The starting design is an antibody Fv whose heavy chain (HC) and light chain (LC) sit against a DUF4911 domain-containing protein from Desulfonatronum.

Target sequence: MSESNTGRGPRWSSRIYLRVDPGDIAVMKFFLEACDNLAFLSTISPHTAVARLVFAPDQEIEVRRFLHAVALETPWTEVWSCRGNEP

Starting design: VH: QVQLVESGGGVVQPGRSLRLSCAASGFTVSDYNMHWVRQAPGKGLEWVALINYYRGTKYYADSVKGRFTISRDNSKNTVYLQVNTLRAEDTALYYCAREGGDDDYYYDGALGYWGQGTLVTVSS VL: QSVLTQPPSVSAAPGQMVTISCSGSSSDPDLLGMSWYQHLPGTAPKLLIYDDDKRPSGIPDRFSGSKSGTSVTLGITGLQTGDEADYYCGTFDLDNPRQVFGGGTKLTVL

This is the structural model for those sequences.
């Protein structure tokens, strides 16, 4: 997983913004930890139901497969997404 | 280098339709969120629509929902805005914009690249 | 309707400094960081600032962004006659996916 955040976003990371009930975020993180560093999930603020998933652009198919696989246990709605930059 | 060139504007009567085009070069349009933003005479910028890179999910301003359709043709590297049932208030310079900017300083939601715009005038 | 409020105009002499405020946006957790755009008549808008205070490559450091409470500010120092333009703040609303722009500020360099 690439990460660079000293005043800059990751240069080539993709992002998916999800609406997930706050109680389910930890469960989604638990499932994600079993996926061999596929992506990084964080909340946007402690009071919002919006989480952000950060991952390498070439992992997008697997990340989206993961989201569909966990949808019954941690229901989510994709709010918005953007593709990372690649050289 | 990234370049966006809009076309297809013109003078039309109310109730008519136009198709605006945004030809892109220097990047692949299907990899990015693409937007249309317009500016009516004497007014500020107004967001119109976006097409998300993933599966082409589309979002519209309330003022155009049901009348305008954003789309893309990846084989021509082009984004379209079909503007139907035009009204006088749709008179504007229509810009195409790409999300993201410089590779080192990208921020989600920022419109880093813009075309020069294409003018739509709705008059009777 | 716009939720971002800007003054309609500002002015200053060459070499001086101005600030342009944008208010009403940044305490909503579903809005992303603020961007600023310069719009010179007859040209495409140009991104000056993103994520409240960051500059894209090629934007001189006399353009700056800052945030205080619910207000975000564009600062321009060393004003030049070429800075005369309309300036817009903008952000992205995650709750209702869309760009939101302020009404714009006309900068006059006297």
């Amino acid at each position: 997983m690439s990460e660079s955040n000293t005043g800059r976003g990751p240069r080539w990371s993709s992002r998916i913004y999800l609406r997930v009930d706050p109680g389910d975020i930890a469960v989604m993180k638990f499932f994600l930890e079993a996926c061999d560093n596929l992506a990084f999930l964080s909340t946007i603020s402690p009071h919002t139901a919006v989480a952000r998933l950060v991952f390498a652009p070439d992992q997008e198919i697997e990340v989206r497969r993961f989201l569909h696989a966990v949808a019954l246990e941690t229901p989510w709605t994709e709010v918005w997404s953007c593709r990372g930059n690649e050289p | 280098q990234v370049q966006l060139v809009e076309s297809g504007g013109g003078v039309v009567q109310p109730g008519r339709s136009l198709r605006l085009s945004c030809a892109a070069s220097g990047f692949t349009v299907s990899d990015y969120n693409m937007h249309w933003v317009r500016q009516a005479p004497g007014k500020g910028l107004e967001w119109v629509a976006l097409i998300n890179y993933y599966r082409g999910t589309k979002y519209y301003a309330d003022s155009v929902k049901g009348r305008f359709t954003i789309s893309r043709d990846n084989s021509k590297n082009t984004v379209y805005l079909q503007v139907n049932t035009l009204r006088a208030e749709d008179t504007a310079l229509y810009y195409c914009a790409r999300e993201g900017g410089d590779d080192d300083y990208y921020y989600d939601g920022a419109l880093g690249y813009w075309g020069q715009g294409t003018l739509v005038t709705v008059s009777s | 309707q716009s939720v971002l409020t800007q003054p309609p105009s500002v002015s200053a002499a060459p070499g001086q400094m101005v600030t342009i405020s944008c208010s009403g946006s940044s305490s909503d957790p579903d809005l992303l960081g603020m961007s600023w755009y310069q719009h010179l008549p007859g040209t495409a808008p140009k991104l000056l600032i993103y994520d409240d205070d960051k500059r894209p490559s090629g934007i001189p450091d006399r353009f700056s962004g800052s945030k205080s409470g619910t207000s975000v500010t564009l600062g321009i120092t060393g004003l030049q006659t070429g800075d005369e333009a309309d300036y817009y703040c903008g952000t992205f609303d995650l709750d209702n996916p869309r760009q939101v722009f302020g009404g714009g500020t006309k900068l006059t360099v006297l």

All structures and outcomes here are computed rather than measured, so real binding may differ. Numbering is sequential along each chain, and residues without an HC or LC label belong to the target.

The first two HC loops gather around Ser81 to Arg83 and reach the helix bearing Glu60 and Arg64. From the third, HC Asp108 engages Arg15 and Tyr17. The LC covers Tyr17 and Trp80 with hydrophobic side chains and meets Arg19 with LC Asp30 and LC Asp95. Each round mutates the parent sequence, the best design so far.

Round 1. What is the expected affinity change for HC p.Asn33Leu + HC p.Tyr54Trp?

Prediction: A large decrease. In the parent, HC Asn33 hydrogen-bonds to the Ser81 backbone and HC Tyr54 rests on Arg64. A leucine side chain cannot make that bond, but the variant cannot be placed reliably on the target, so neither mutation can be singled out.

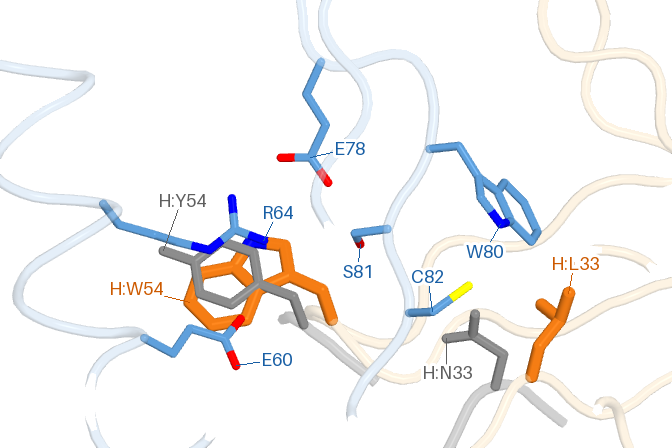
HC p.Asn33Leu + HC p.Tyr54Trp, with old side chains gray, new ones orange, and target residues, including Arg64 and Ser81, blue. Dashes in these pictures mark polar contacts in a single prediction; a bond that most other predictions lack is treated as absent in the text.

Round 2. Would you expect LC p.Phe92Asn to destabilise the complex?

Prediction: No, it is likely much more stable, and this becomes the parent sequence. The smaller asparagine still touches Trp80, which gains a contact with HC His35 and a hydrogen bond from HC Glu99. HC Tyr54 also reaches Glu60, while LC Leu94 leaves Tyr17. Removing the bulky ring may let Trp80 settle between the two chains.

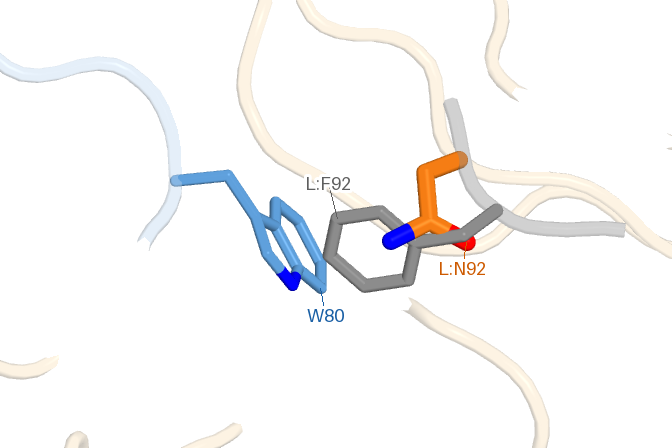
LC p.Phe92Asn beside Trp80.

Round 3. Does the HC p.Gly26Asp + HC p.Asn33Ser variant lose affinity?

Prediction: Yes, a great deal, and the parent stays. HC position 26 makes no lasting contact either way. HC Ser33 only grazes Ser81, losing the backbone hydrogen bond; the binder shifts, and HC Glu99 loses its bond to Trp80. Serine may be too short, though its effect is not isolated.

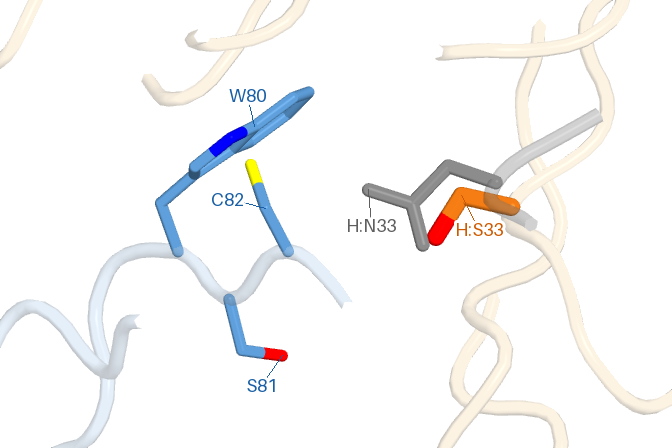
HC p.Asn33Ser with Trp80, Ser81 and Cys82.

Round 4. Claim: LC p.Asp53Asn + LC p.Asn92Phe makes a better binder than the parent sequence. Agree or disagree?

Prediction: Disagree; it is expected to bind worse. LC position 53 stays off the target. The restored phenylalanine touches Trp80, but the contacts of HC His35 with Trp80 and HC Tyr54 with Glu60 disappear. This partly reverses round 2 and fits a preference for LC Asn92, which is retained.

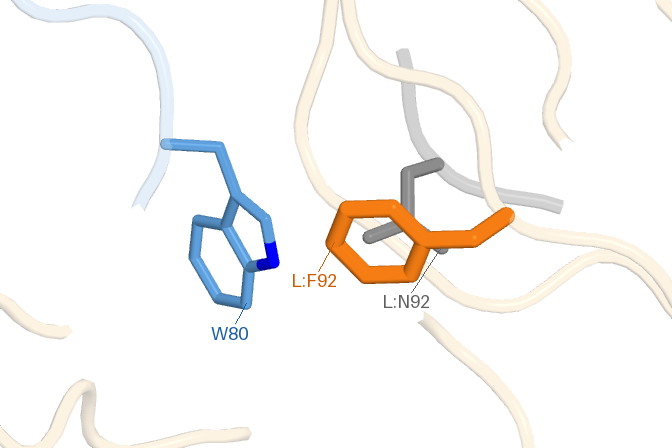
LC p.Asn92Phe beside Trp80.

Round 5. Does HC p.Phe27Thr + LC p.Arg98Leu impair binding?

Prediction: Yes, modelled binding is impaired, and the pair is dropped. HC position 27 has no stable contact, and LC position 98 only brushes Trp80 with either side chain. Elsewhere, LC Asp30 loses its salt bridge to Arg19 and LC Pro97 leaves Val79, suggesting an indirect effect on loop shape.

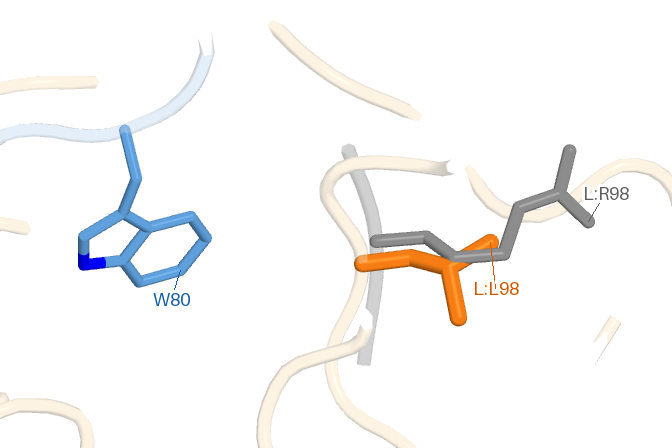
LC p.Arg98Leu near Trp80.

Round 6. Is the binder worse than its parent after HC p.Asp104Asn + HC p.Asp108Tyr?

Prediction: Yes, it is computed to bind worse, so both aspartates stay. HC position 104 trades contact with Arg11 for a backbone hydrogen bond to Trp12. HC Tyr108 hydrogen-bonds to Arg15 but gives up the salt bridge there and the bond to Tyr17. The binder also shifts, and LC Asp30 parts from Arg19. Lost charge and added bulk may both contribute.

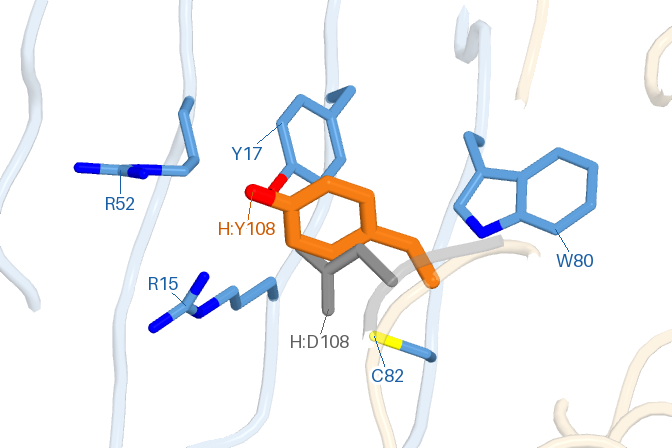
HC p.Asp108Tyr with Arg15, Tyr17 and Cys82.

Round 7. What affinity change do you expect from HC p.Tyr53Ser + HC p.Tyr106Met?

Prediction: A large decrease, leaving the parent in place. HC Tyr53 hydrogen-bonds to Glu60 and lies across Ser81 to Arg83, whereas serine holds only Arg83. HC position 106 gives up Trp12 for a faint touch on Arg52, and the binder moves. The lost aromatic bridge between helix and strand is a plausible cause.

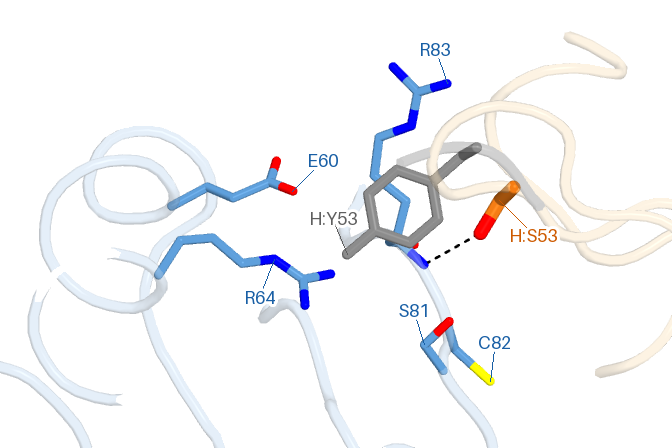
HC p.Tyr53Ser with Glu60 and Ser81 to Arg83.

Round 8. Would you expect HC p.Tyr105Asp + LC p.Pro97Lys to destabilise the complex?

Prediction: No, it is likely stabilised, and both mutations enter the parent sequence. HC position 105 has no steady partner before or after. LC Lys97 keeps the proline's contact with Val79, lets go of Trp80 and adds a hydrogen bond to the Glu78 backbone. That bond may outweigh the losses, which include HC His35 against Trp80, but either mutation could be responsible.

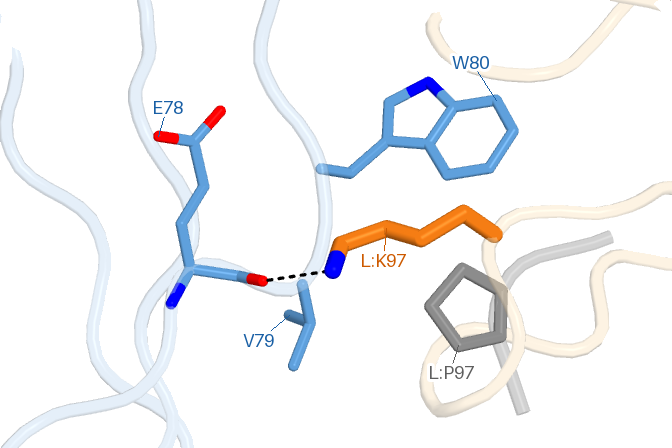
LC p.Pro97Lys with Glu78, Val79 and Trp80.

Round 9. Does the HC p.Tyr54Gln variant lose affinity?

Prediction: Yes, computed affinity falls sharply, so tyrosine stays. Glutamine still lies against Arg64 but no longer against Glu60. Farther away, LC Lys97 loses its bond to Glu78, and HC Asp31 approaches the like-charged Glu86. The flat ring seems to cover this helix better than a flexible amide.

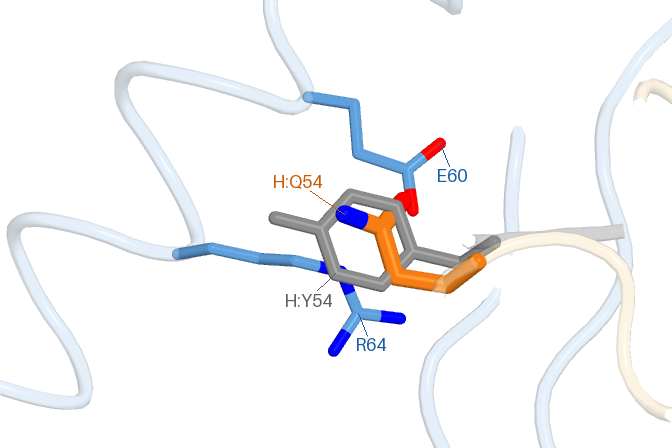
HC p.Tyr54Gln with Glu60 and Arg64.

Round 10. Claim: HC p.Asp108Thr improves on the parent sequence. Agree or disagree?

Prediction: Disagree; modelled binding is weaker, and the mutation is set aside. Threonine still touches Tyr17 but loses the hydrogen bond to it, the salt bridge to Arg15 and the contact with Cys82. Together with round 6, this suggests a need for negative charge here.

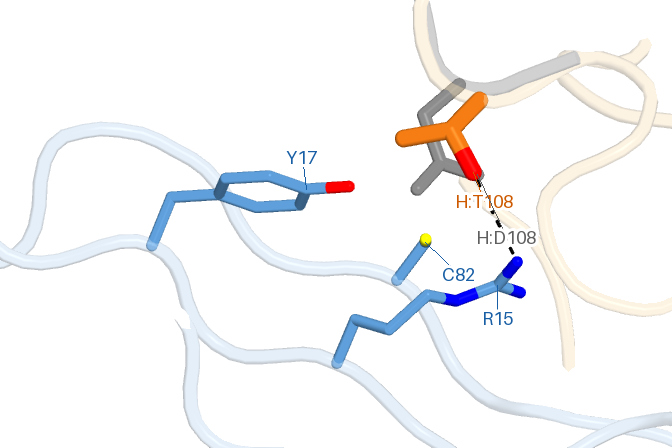
HC p.Asp108Thr with Arg15, Tyr17 and Cys82.

Round 11. Does LC p.Leu32Ile + LC p.Asp95Glu impair binding?

Prediction: Yes, binding is expected to suffer, and neither is kept. LC Leu32 spans Tyr17 and Trp80, while isoleucine reaches only Tyr17. LC Glu95 keeps the charge yet loses the salt bridge to Arg19. Even conservative changes in branching or length can apparently spoil a fit.

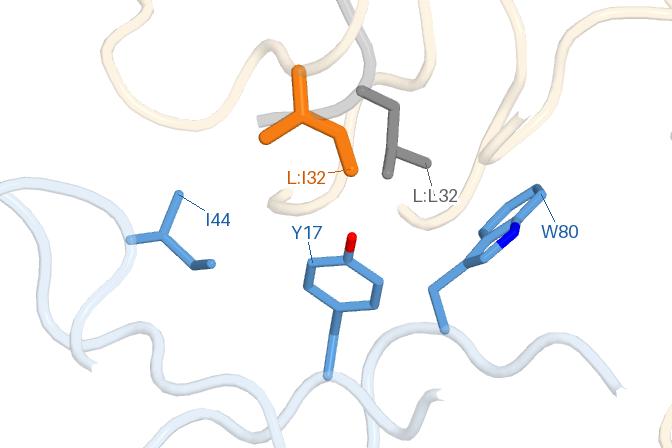
LC p.Leu32Ile with Tyr17, Ile44 and Trp80.

Round 12. Is the binder worse than its parent after HC p.Tyr106Arg + LC p.Asp28Gly?

Prediction: No, it is computed to bind better and becomes the parent sequence. HC Tyr106 leans on Arg15, whereas the arginine has no consistent partner, and LC position 28 has none in either form. The contacts do not explain this gain.

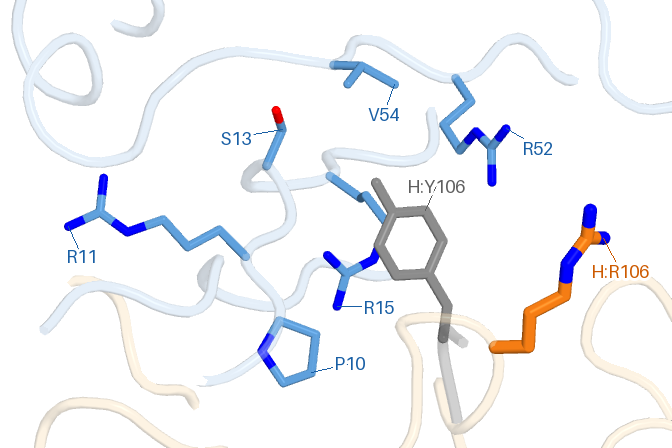
HC p.Tyr106Arg with Arg11, Arg15 and Arg52.

Round 13. What is the expected affinity change for HC p.Glu99Asn + HC p.Gly109Ser?

Prediction: A large decrease, so the parent stands. HC Glu99 both presses against Trp80 and hydrogen-bonds to it, while asparagine hardly reaches it. HC Ser109 loses the glycine's faint touch on that residue, and HC Arg106 comes close to the like-charged Arg15. This pair alone cannot show which mutation matters.

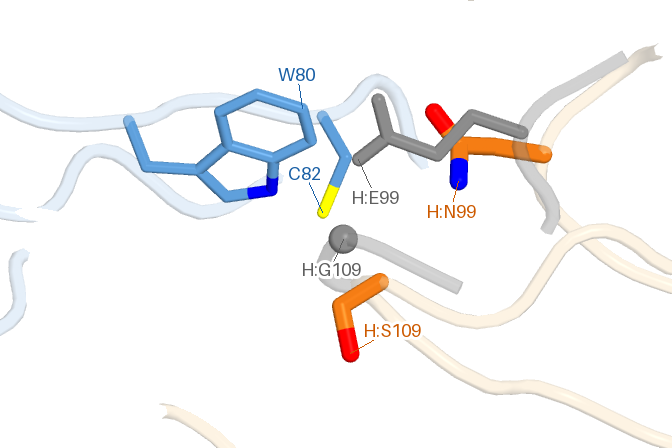
HC p.Glu99Asn + HC p.Gly109Ser with Trp80 and Cys82.

Round 14. Would you expect HC p.Glu99Asn alone to destabilise the complex?

Prediction: Yes, it is likely much less stable, and glutamate is kept. The hold on Trp80 is lost with no other contact changing, so this mutation suffices for a large drop. The longer glutamate probably reaches the indole NH where asparagine cannot.

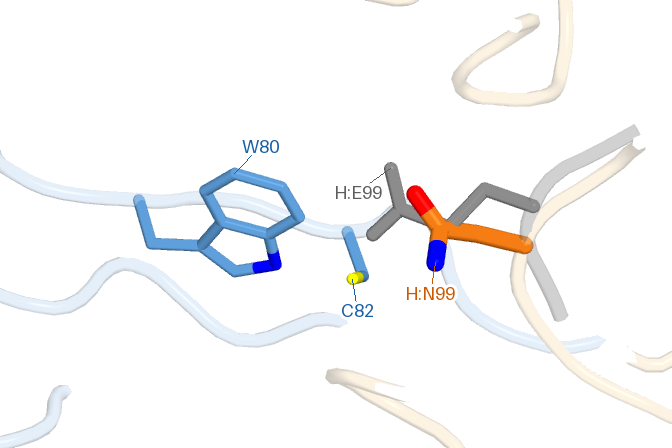
HC p.Glu99Asn with Trp80 and Cys82.

Round 15. Does the HC p.Glu99Asn + LC p.Gln99Phe variant lose affinity?

Prediction: Yes, the modelled loss is again large, and the pair is discarded. HC Asn99 merely skims Trp80 and Cys82. LC Phe99, like the glutamine before it, finds no steady contact, and nothing replaces the missing hydrogen bond.

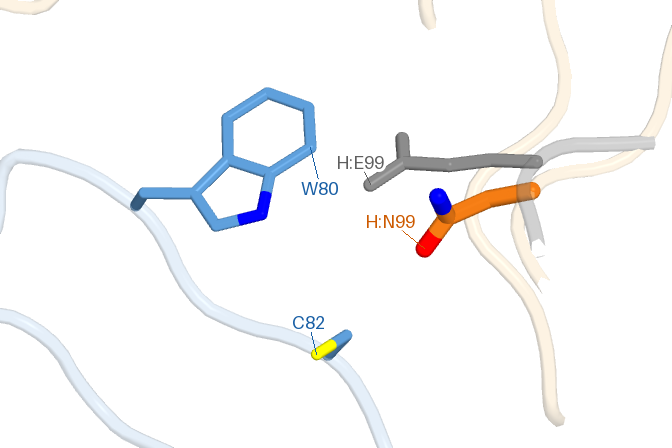
HC p.Glu99Asn near Trp80 and Cys82.

Round 16. Claim: HC p.Tyr54Trp + LC p.Leu94Tyr binds better than the parent sequence. Agree or disagree?

Prediction: Disagree; it is expected to bind worse and is not adopted. HC Trp54 keeps Glu60 and Arg64 and adds Ile61, while LC Tyr94 keeps Val79 and Trp80. Only the parent's contact between HC Asp105 and Trp12 disappears. The contacts give no clear explanation, but touching more of the helix evidently guarantees nothing.

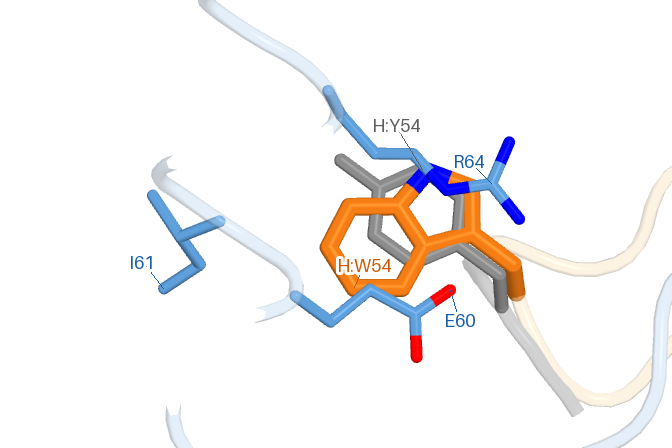
HC p.Tyr54Trp with Glu60, Ile61 and Arg64.

Round 17. Does LC p.Ser57Ile + LC p.Gln99Phe impair binding?

Prediction: Yes, computed binding weakens, and the parent is unchanged. Neither original residue holds the target, and of the replacements only LC Phe99 brushes Trp80. The cause is not apparent from the contacts.

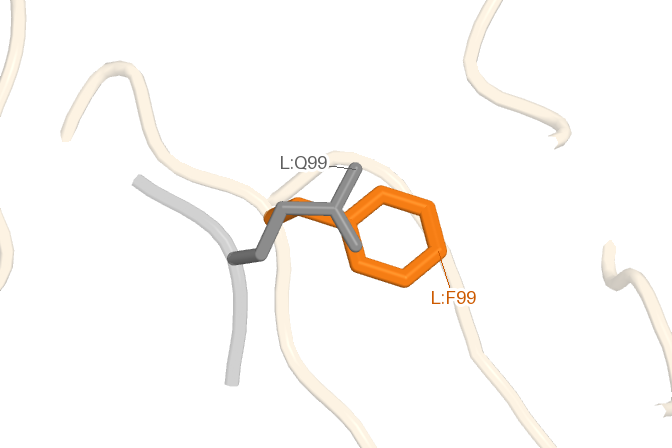
LC p.Gln99Phe, with no target residue close enough to draw.

The best design overall comes from round 12 and is predicted to bind far better than the start. It carries HC p.Tyr105Asp + HC p.Tyr106Arg + LC p.Asp28Gly + LC p.Phe92Asn + LC p.Pro97Lys.

Final design: VH: QVQLVESGGGVVQPGRSLRLSCAASGFTVSDYNMHWVRQAPGKGLEWVALINYYRGTKYYADSVKGRFTISRDNSKNTVYLQVNTLRAEDTALYYCAREGGDDDDRYDGALGYWGQGTLVTVSS VL: QSVLTQPPSVSAAPGQMVTISCSGSSSGPDLLGMSWYQHLPGTAPKLLIYDDDKRPSGIPDRFSGSKSGTSVTLGITGLQTGDEADYYCGTNDLDNKRQVFGGGTKLTVL

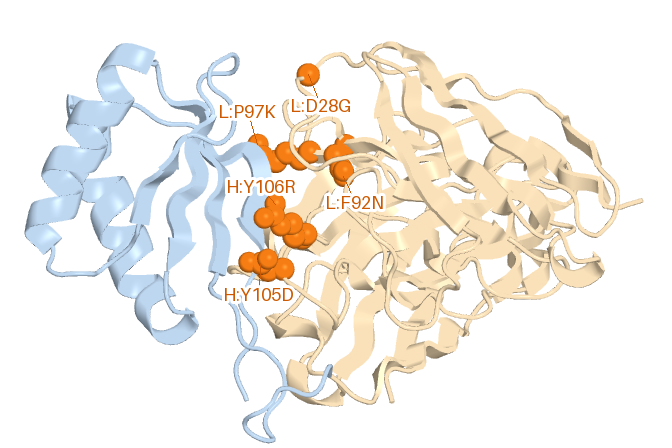
The final complex, with the target pale blue, the binder pale orange and side chains that differ from the start as orange spheres.

The predictions favor a binder built around Trp80 and its strand. HC Glu99 supplies a hydrogen bond to the tryptophan, while HC Leu50, LC Leu32 and LC Leu94 give it hydrophobic surroundings, and asparagine suits LC position 92 better than phenylalanine. Along the strand, HC Asn33 and HC Asn52 bond to Ser81, and LC Lys97 to the Glu78 backbone.

Around that centre, they favor tyrosines at HC positions 53 and 54 against the helix, and aspartates facing the target's arginines: HC Asp108 at Arg15, LC Asp95 at Arg19 and HC Asp31 at Arg83. Single mutations argue against a shorter, neutral residue at HC position 99, losing the ring at HC position 54 or removing the charge at HC position 108. Paired mutations suggest, less firmly, leaving HC Asn33, HC Tyr53, LC Leu32 and LC Asp95 alone.